Biochemist: The target is a chromophore lyase CpcS/CpeS homolog from Compsopogonaceae.

Target sequence: MMNIKDFFKLSEGSWICQKTFYNLSNYKYTSFKDTICIKKLESINHLLNIEQNIIGESLIYEYQWKNFKKEPIIIIWNKNSLYSYQKNNGNLVKAKQFIISSNRINILLEQNNLKIEESIFFPTANLRLSTTIVKNQLECLFISFSSEIKLN

Starting minibinder: EKISYEEFKKQYDILADKLEKNPTPEVIDEAKNLSRKFASILSDRELTDKEEIDLHIFNTQIHKGIAKYKVLEALN

Co-folded model of the target and the binder:
């Protein structure tokens, strides 16, 4: 049975990604390759200007894409809550829902009137399948798939 | 527009084979459309583990077909 520590440990490392992106408003299909590096950070206080809601011990991971996003996303686990932090705009978002099962994590984020649903699924330790859905109040706007194979 | 998993599977094998053997722009576009139609189910419900794996594999096959087409085009 996977817990949050196992999830982060399983995710740690470098992955070759094949990404597919659907814009459902204009039916545009985009596909590209990328690399994501996921690594544990030692401390949050020196790197982040976060003062509220983050108290006590944390697990902190940096998610860095080569091409998809220029700035890394910092993922923080603290007191049974999951946060996403972007340094460039100081944006800290607490996950509305975080559900973990045997080999899958489902995350719900809400930001700027958008619901962002992310599912990360590990069929094996070296294969990571990421699905992201972006919705507004009326319709699904974007769907993204990333098939990720761990580099050795 | 959406399709069921059963309809996706029926077309999957045919298009995956065409992508492997003869990835024309028409085949690639047809495969992209199939992938999008099935993925659109996500606006209504979650996919099962099997559905998600199959969709990810199919998307990988589309990526490979596109790469193969680009190589074949360059040889002409």
């Amino acid at each position: 049975m996977m817990n949050i520590k196992d999830f982060f440990k399983l995710s740690e490392g470098s992955w070759i990604c094949q990404k597919t992106f659907y814009n459902l408003s204009n039916y545009k299909y985009t596909s590209f390759k990328d690399t994501i590096c996921i690594k544990k950070l030692e401390s949050i206080n020196h790197l982040l200007n976060i003062e509220q809601n983050i108290i006590g011990e944390s697990l902190i991971y940096e998610y860095q894409w080569k091409n998809f996003k220029k700035e890394p996303i910092i993922i923080i686990w603290n007191k049974n809550s999951l946060y996403s932090y972007q340094k460039n705009n100081g944006n800290l978002v607490k996950a509305k829902q975080f559900i973990i099962s045997s080999n899958r994590i489902n995350i719900l984020l809400e930001q700027n009137n958008l619901k962002i649903e992310e599912s990360i699924f590990f069929p094996t330790a070296n294969l990571r399948l990421s699905t992201t859905i972006v919705k507004n109040q009326l319709e699904c706007l974007f769907i993204s798939f990333s098939s990720e194979i761990k580099l050795n | 527009e959406k399709i069921s998993y059963e309809e996706f599977k029926k077309q999957y094998d045919i298009l995956a084979d065409k992508l492997e053997k003869n990835p024309t722009p028409e085949v690639i576009d047809e495969a992209k459309n199939l992938s999008r139609k099935f993925a659109s189910i996500l606006s209504d419900r979650e996919l099962t583990d099997k559905e998600e794996i199959d969709l990810h594999i199919f998307n990988t096959q589309i990526h490979k077909g596109i790469a193969k087409y680009k190589v074949l085009e360059a040889l002409n």

Structural biologist: Every structure and binding effect here is computed, and none of these binders has been made or measured.

Biochemist: Take S43K, where the binder's Ser43, in helix 2, rests against the target's Cys140. What is the predicted consequence for binding?

Structural biologist: Essentially none, so the starting sequence remains the working design. Lysine keeps the Cys140 contact, and its extra length and charge find no new partner.

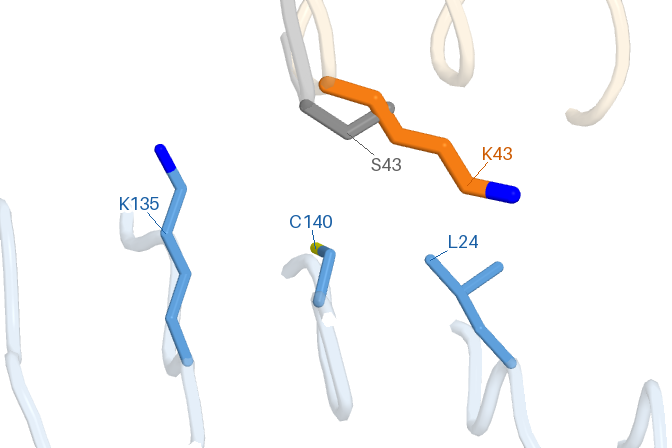
S43K, with the old side chain in gray, the new one in orange, and target residues Leu24, Lys135 and Cys140 in blue. In every panel, a dashed line is a polar contact in that particular model; the text goes by what most predictions agree on, which may be fewer bonds.

Biochemist: The binder's Leu42, also in helix 2, lies against the target's Ile133, Ile143 and Phe145. Does L42E make the association less stable?

Structural biologist: Yes, far less stable in the prediction, so leucine stays. The variant finds no reliable binding position, probably because burying a carboxylate among hydrophobic side chains costs it water without supplying polar partners.

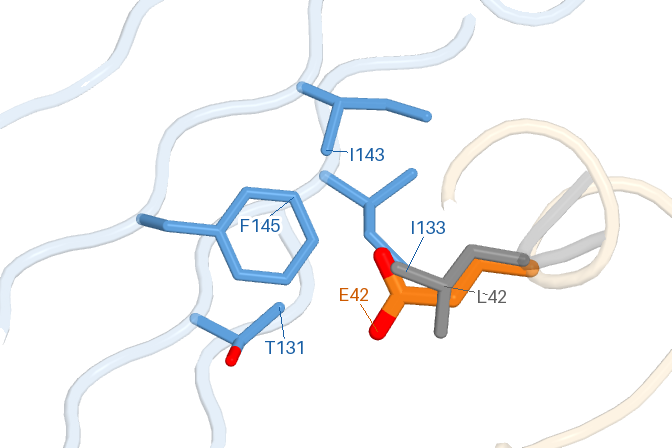
L42E laid onto the earlier design's pose, with target residues Thr131, Ile133, Ile143 and Phe145.

Biochemist: In helix 3, the binder's Thr60 hydrogen-bonds to the target's Gln18. Does T60V gain or lose affinity?

Structural biologist: It gains predicted affinity and becomes the working design. Valine has threonine's shape with a methyl replacing the hydroxyl, and it packs against Gln18. Nonpolar contact seems worth more here than the hydroxyl's hydrogen bond.

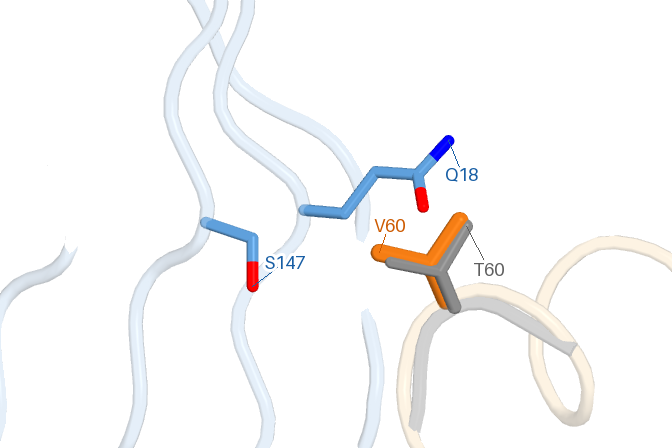
T60V with target residues Gln18 and Ser147.

Biochemist: The binder's Asn59, in helix 3, touches the target's Thr20 and hydrogen-bonds to Tyr22. Could N59S give a tighter hold?

Structural biologist: No, the predicted hold is much looser, and we keep asparagine. The binder's placement becomes uncertain. Serine is polar too, but may be too short to bridge the gap to those target strands.

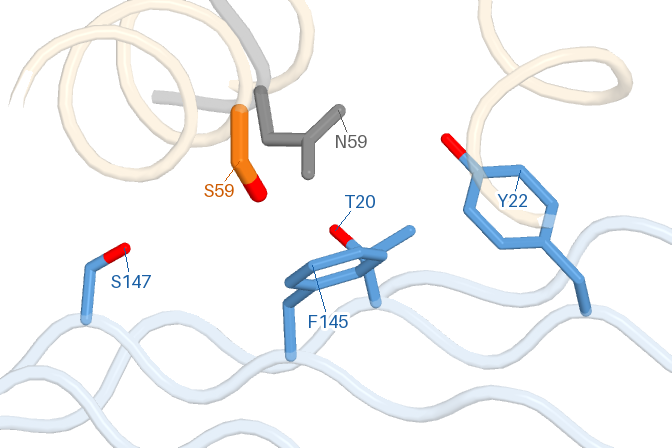
N59S laid onto the earlier design's pose, with target residues Thr20, Tyr22, Phe145 and Ser147.

Biochemist: Now consider K18L, S40L and S43K together. The binder's Lys18, in helix 1, has no lasting target contact, Ser40 in helix 2 grazes the target's Leu24 and Ile143, and Ser43 touches Cys140. How does binding respond?

Structural biologist: Predicted binding is greatly enhanced, and all three mutations enter the working design. The binder's Leu40 now packs against the target's Leu24, Lys43 stays on Cys140, and Leu18 remains off the interface. Pairing the leucines is a plausible explanation, especially as S43K alone was neutral, but nothing separates S40L from the others.

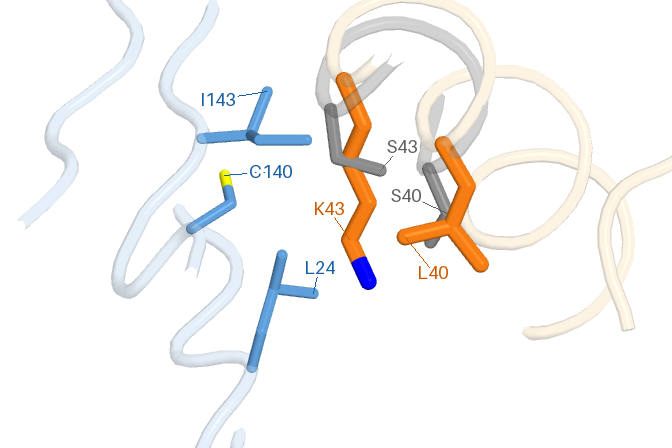
S43K and S40L with target residues Leu24, Cys140 and Ile143.

Biochemist: Do N59W, V60L and H63L together destabilize the complex? In the binder's helix 3, Asn59 touches the target's Thr20, Val60 meets Gln18, and His63 contacts Gln18, Phe32 and Lys33 while hydrogen-bonding to Ser31.

Structural biologist: Yes, the modelled complex is much less stable, so none is kept. No dependable arrangement emerges. Added bulk and lost polar groups could both matter, and the individual effects cannot be separated.

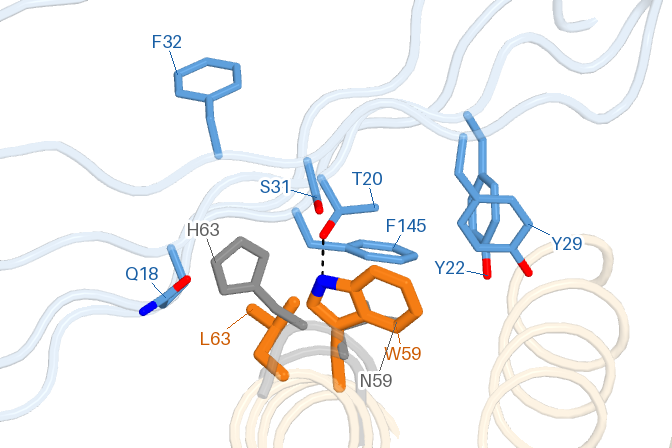
H63L and N59W with target residues including Gln18, Thr20, Tyr22 and Ser31.

Biochemist: The binder's Lys43 sits against the target's Cys140. Which way does K43Y move affinity?

Structural biologist: Predicted affinity falls sharply, and lysine stays. Tyrosine touches the target's Glu139 and Cys140 and hydrogen-bonds to the Cys140 backbone, while the binder's Arg36 loses the target's Tyr27. The ring may displace helix 2, though these contacts hardly explain so large a loss.

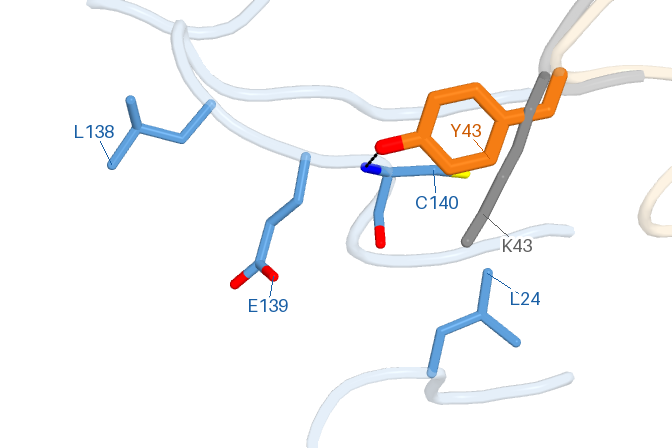
K43Y with target residues Leu24, Leu138, Glu139 and Cys140.

Biochemist: Glu46, in a binder loop, only brushes the target's Asn106. Could E46D tighten the hold?

Structural biologist: No, the predicted hold stays similar, and the working design is unchanged. Aspartate keeps the charge and makes no persistent target contact, suggesting that the glutamate's glancing touch contributes little.

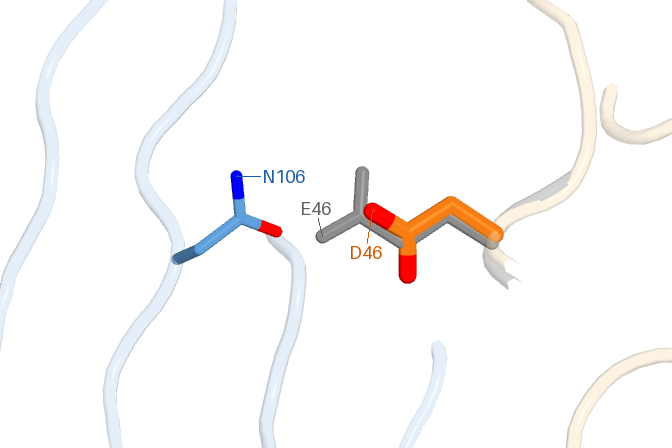
E46D with target residue Asn106.

Biochemist: The binder's Val60 packs against the target's Gln18 and hydrogen-bonds to it through the backbone. What does V60T do to binding?

Structural biologist: It greatly reduces predicted binding, so valine stays. Threonine hydrogen-bonds to Gln18 but gives up the packing. With the substitution compared in both directions, the case for a nonpolar group here is stronger.

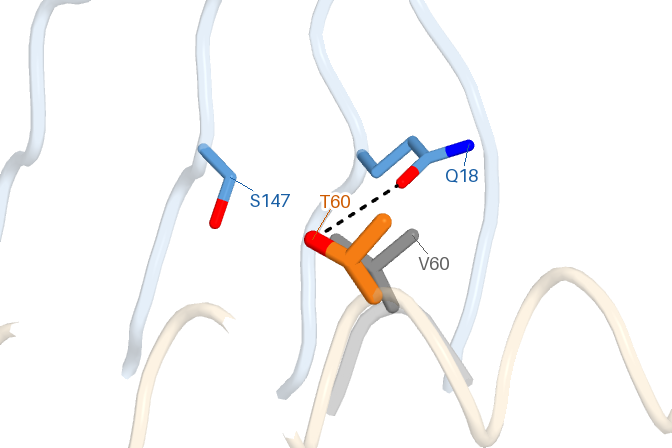
V60T with target residues Gln18 and Ser147.

Biochemist: Is the association less stable with E1R, L42F and I62M? The binder's terminal Glu1 skims the target's Tyr27, Leu42 contacts Ile133 and Phe145, and Ile62 in helix 3 grazes Tyr29.

Structural biologist: Yes, far less stable by prediction, and all are dropped. The binder has no convincing placement. Phenylalanine may overfill the space that leucine occupies, but the other mutations could also contribute.

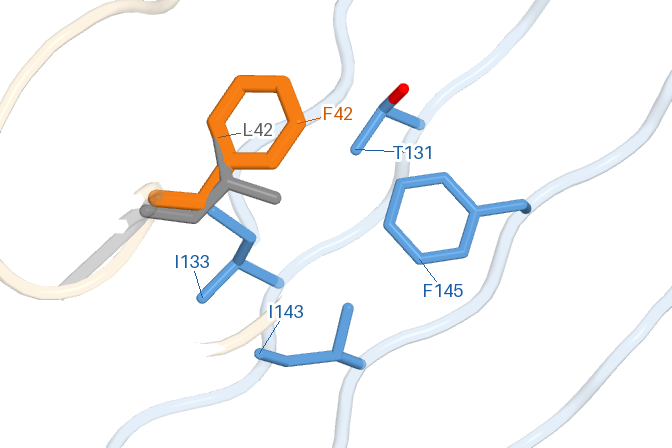
L42F with target residues Thr131, Ile133, Ile143 and Phe145.

Biochemist: The binder's Lys32, in helix 2, lies along the target's Tyr29. Does K32M gain affinity or lose it?

Structural biologist: It loses a great deal of predicted affinity, so we keep lysine. Methionine reaches the target's Thr20 and Tyr22 as well as Tyr29, while the binder's Asn59 loses Thr20. It may be intruding on space the asparagine needs.

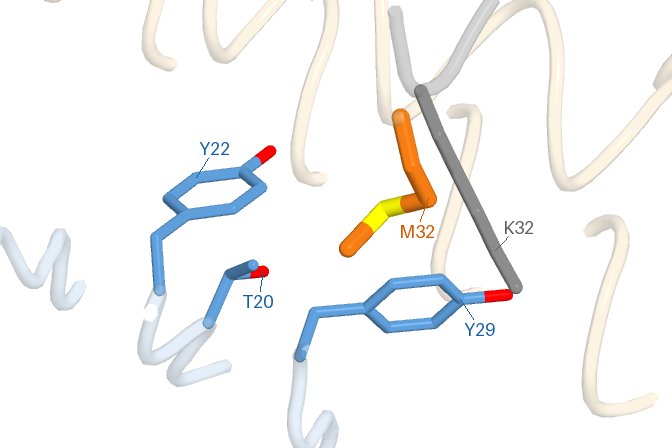
K32M with target residues Thr20, Tyr22 and Tyr29.

Biochemist: Could K32I, E52M and N59S together hold more tightly? The binder's Lys32 touches the target's Tyr29, and Asn59 touches Thr20. Its Glu52, in helix 3, forms a salt bridge with the target's Arg104, hydrogen-bonds to Thr131 and contacts Phe121.

Structural biologist: No, the computed hold is far looser, and none carries forward. Ile32 adds contact with the target's Tyr22, while Ser59 scarcely reaches the surface. Met52 spreads across the target's Ser119, Phe121 and Leu129 through Thr131, but cannot form the salt bridge. That loss may matter, although N59S was already damaging alone.

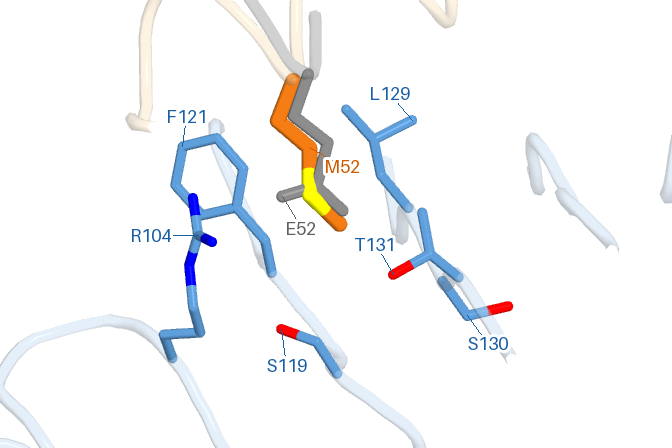
E52M with target residues including Arg104, Phe121, Leu129 and Thr131.

Biochemist: The binder's His56, in helix 3, packs against the target's Leu129, Ser130, Phe145 and Ser146, and hydrogen-bonds to Thr131 and Ser147. How does H56F affect binding?

Structural biologist: Predicted binding is reduced, so histidine stays. Phenylalanine contacts the target's Leu127, Leu129, Phe145 and Ser147 but loses the hydrogen bonds. The site appears to favor a ring that can also engage the neighboring hydroxyls.

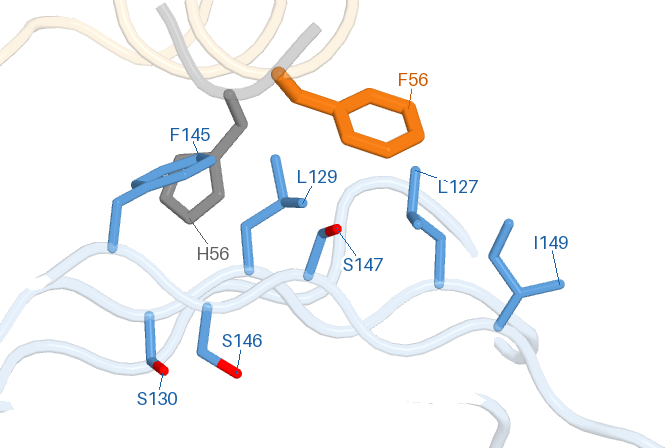
H56F with target residues including Leu127, Leu129, Phe145 and Ser147.

Biochemist: The binder's Ser35, in helix 2, hydrogen-bonds to the target's Tyr22. Does S35A make the association less stable?

Structural biologist: No, it is predicted to become more stable, and S35A joins the working design. Alanine packs against Tyr22, and the binder's Asn59 regains a hydrogen bond to that tyrosine. Removing serine's hydroxyl may free Tyr22 for a better partner, and alanine also suits a helix.

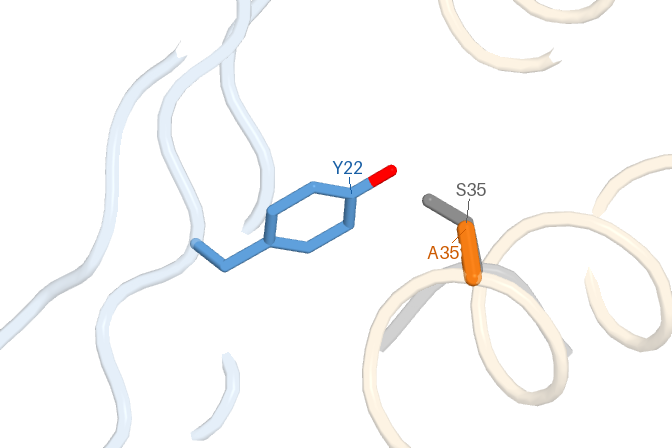
S35A with target residue Tyr22.

Biochemist: With the binder's Ala35 against the target's Tyr22, does A35K raise or lower affinity?

Structural biologist: It lowers predicted affinity drastically, and alanine remains. The model cannot settle on a bound arrangement. A long, charged side chain probably has no room where a methyl group fits.

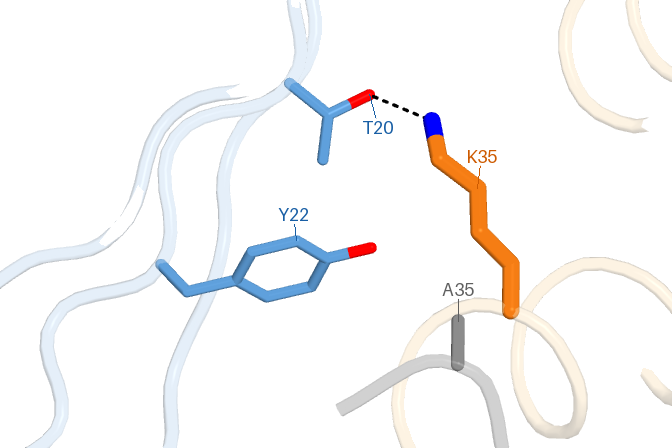
A35K with target residues Thr20 and Tyr22.

Biochemist: The binder's Glu52 engages the target's Arg104, Phe121 and Thr131. Could E52D give a firmer hold?

Structural biologist: No, the expected hold is looser, so glutamate stays. Aspartate retains the Arg104 salt bridge and the Phe121 contact, but neither it nor the binder's His56 now hydrogen-bonds to Thr131. Reach seems to matter alongside charge.

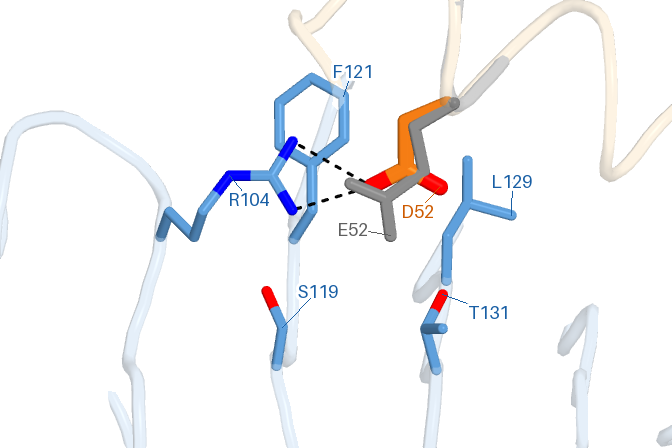
E52D with target residues including Arg104, Phe121 and Thr131.

Biochemist: The binder's Lys32 still lies on the target's Tyr29. What does K32M do to binding now that Ala35 is present?

Structural biologist: Predicted binding is reduced, less severely than before, and lysine stays. Methionine again spreads onto the target's Thr20 and Tyr22. The binder's Ala35 loses Tyr22, and its Leu42 loses the target's Ile133 and Phe145, so the new contacts may come at the expense of how helix 2 sits.

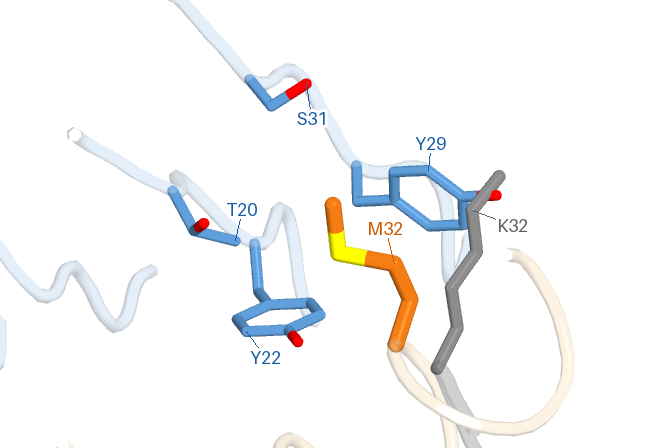
K32M with target residues Thr20, Tyr22, Tyr29 and Ser31.

Biochemist: Do A35F, K43I and E46R together make the complex less stable? The binder's Ala35 touches the target's Tyr22, Lys43 touches Cys140, and Glu46 grazes Asn106.

Structural biologist: Yes, predicted stability drops steeply, and none is retained. Phe35 contacts the target's Phe145 instead of Tyr22, while Ile43 and Arg46 keep their predecessors' partners. Crowding at position 35 would agree with A35K, but this combination cannot establish it.

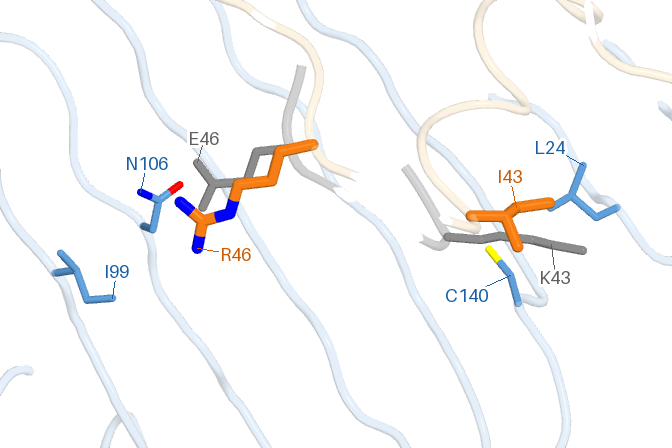
K43I and E46R with target residues Leu24, Ile99, Asn106 and Cys140.

Biochemist: Do E1F, D49E and I66S together gain or lose affinity? The binder's Glu1 has no regular target partner. In its helix 3, Asp49 forms a salt bridge with the target's Arg104 and touches Phe121, while Ile66 packs against Tyr29.

Structural biologist: They lose much of the predicted affinity, so the working design stands. Glu49 keeps Phe121 but loses the salt bridge, Ser66 no longer reaches Tyr29, and Phe1 stays off the interface. Either lost interaction could contribute.

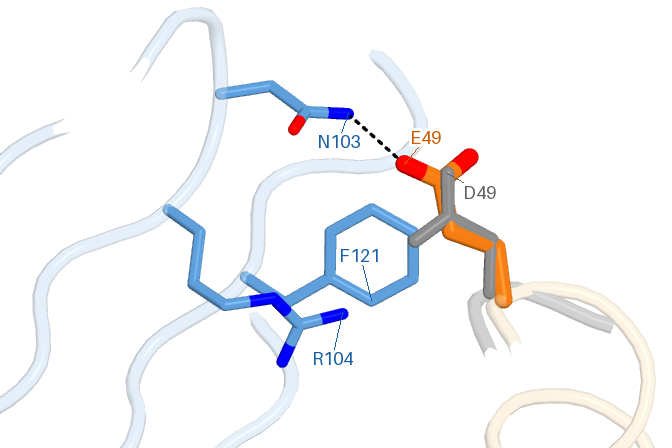
D49E with target residues Asn103, Arg104 and Phe121.

Biochemist: Which design comes out best overall?

Structural biologist: The one carrying K18L, S35A, S40L, S43K and T60V. It is predicted to bind far better than the start, and its interface is modelled with confidence.

Final sequence: EKISYEEFKKQYDILADLLEKNPTPEVIDEAKNLARKFALILKDRELTDKEEIDLHIFNVQIHKGIAKYKVLEALN

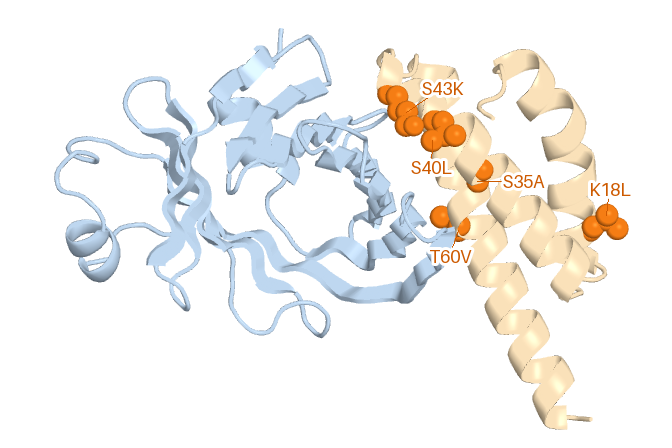
The final complex, with the target in pale blue, the binder in pale orange, and side chains that differ from the start as orange spheres.

Biochemist: What does this target want from a binder?

Structural biologist: The predictions favor two helices laid across its strands, with closely fitted side chains. On the binder's helix 2, they favor Leu42 against the target's Ile133, Ile143 and Phe145, a small Ala35 against Tyr22, and Lys32 along Tyr29. The binder's Leu40 against the target's Leu24 looks useful, though it only appears in combination.

On the binder's helix 3, they favor Glu52 for its reach to the target's Arg104 and Thr131, His56 for hydrogen bonds to Thr131 and Ser147, Asn59 beside Thr20 and Tyr22, and nonpolar Val60 against Gln18. The binder's Asp49, His63 and Ile66 also contribute contacts, but none is varied alone.

The predictions disfavor a negative charge at binder position 42, large side chains at 35, tyrosine at 43, methionine at 32, and shortening 52 or 59. Extra contacts alone are a poor guide, and while the hydroxyls at 35 and 60 appear better removed, the polar groups at 52, 56 and 59 appear worth keeping.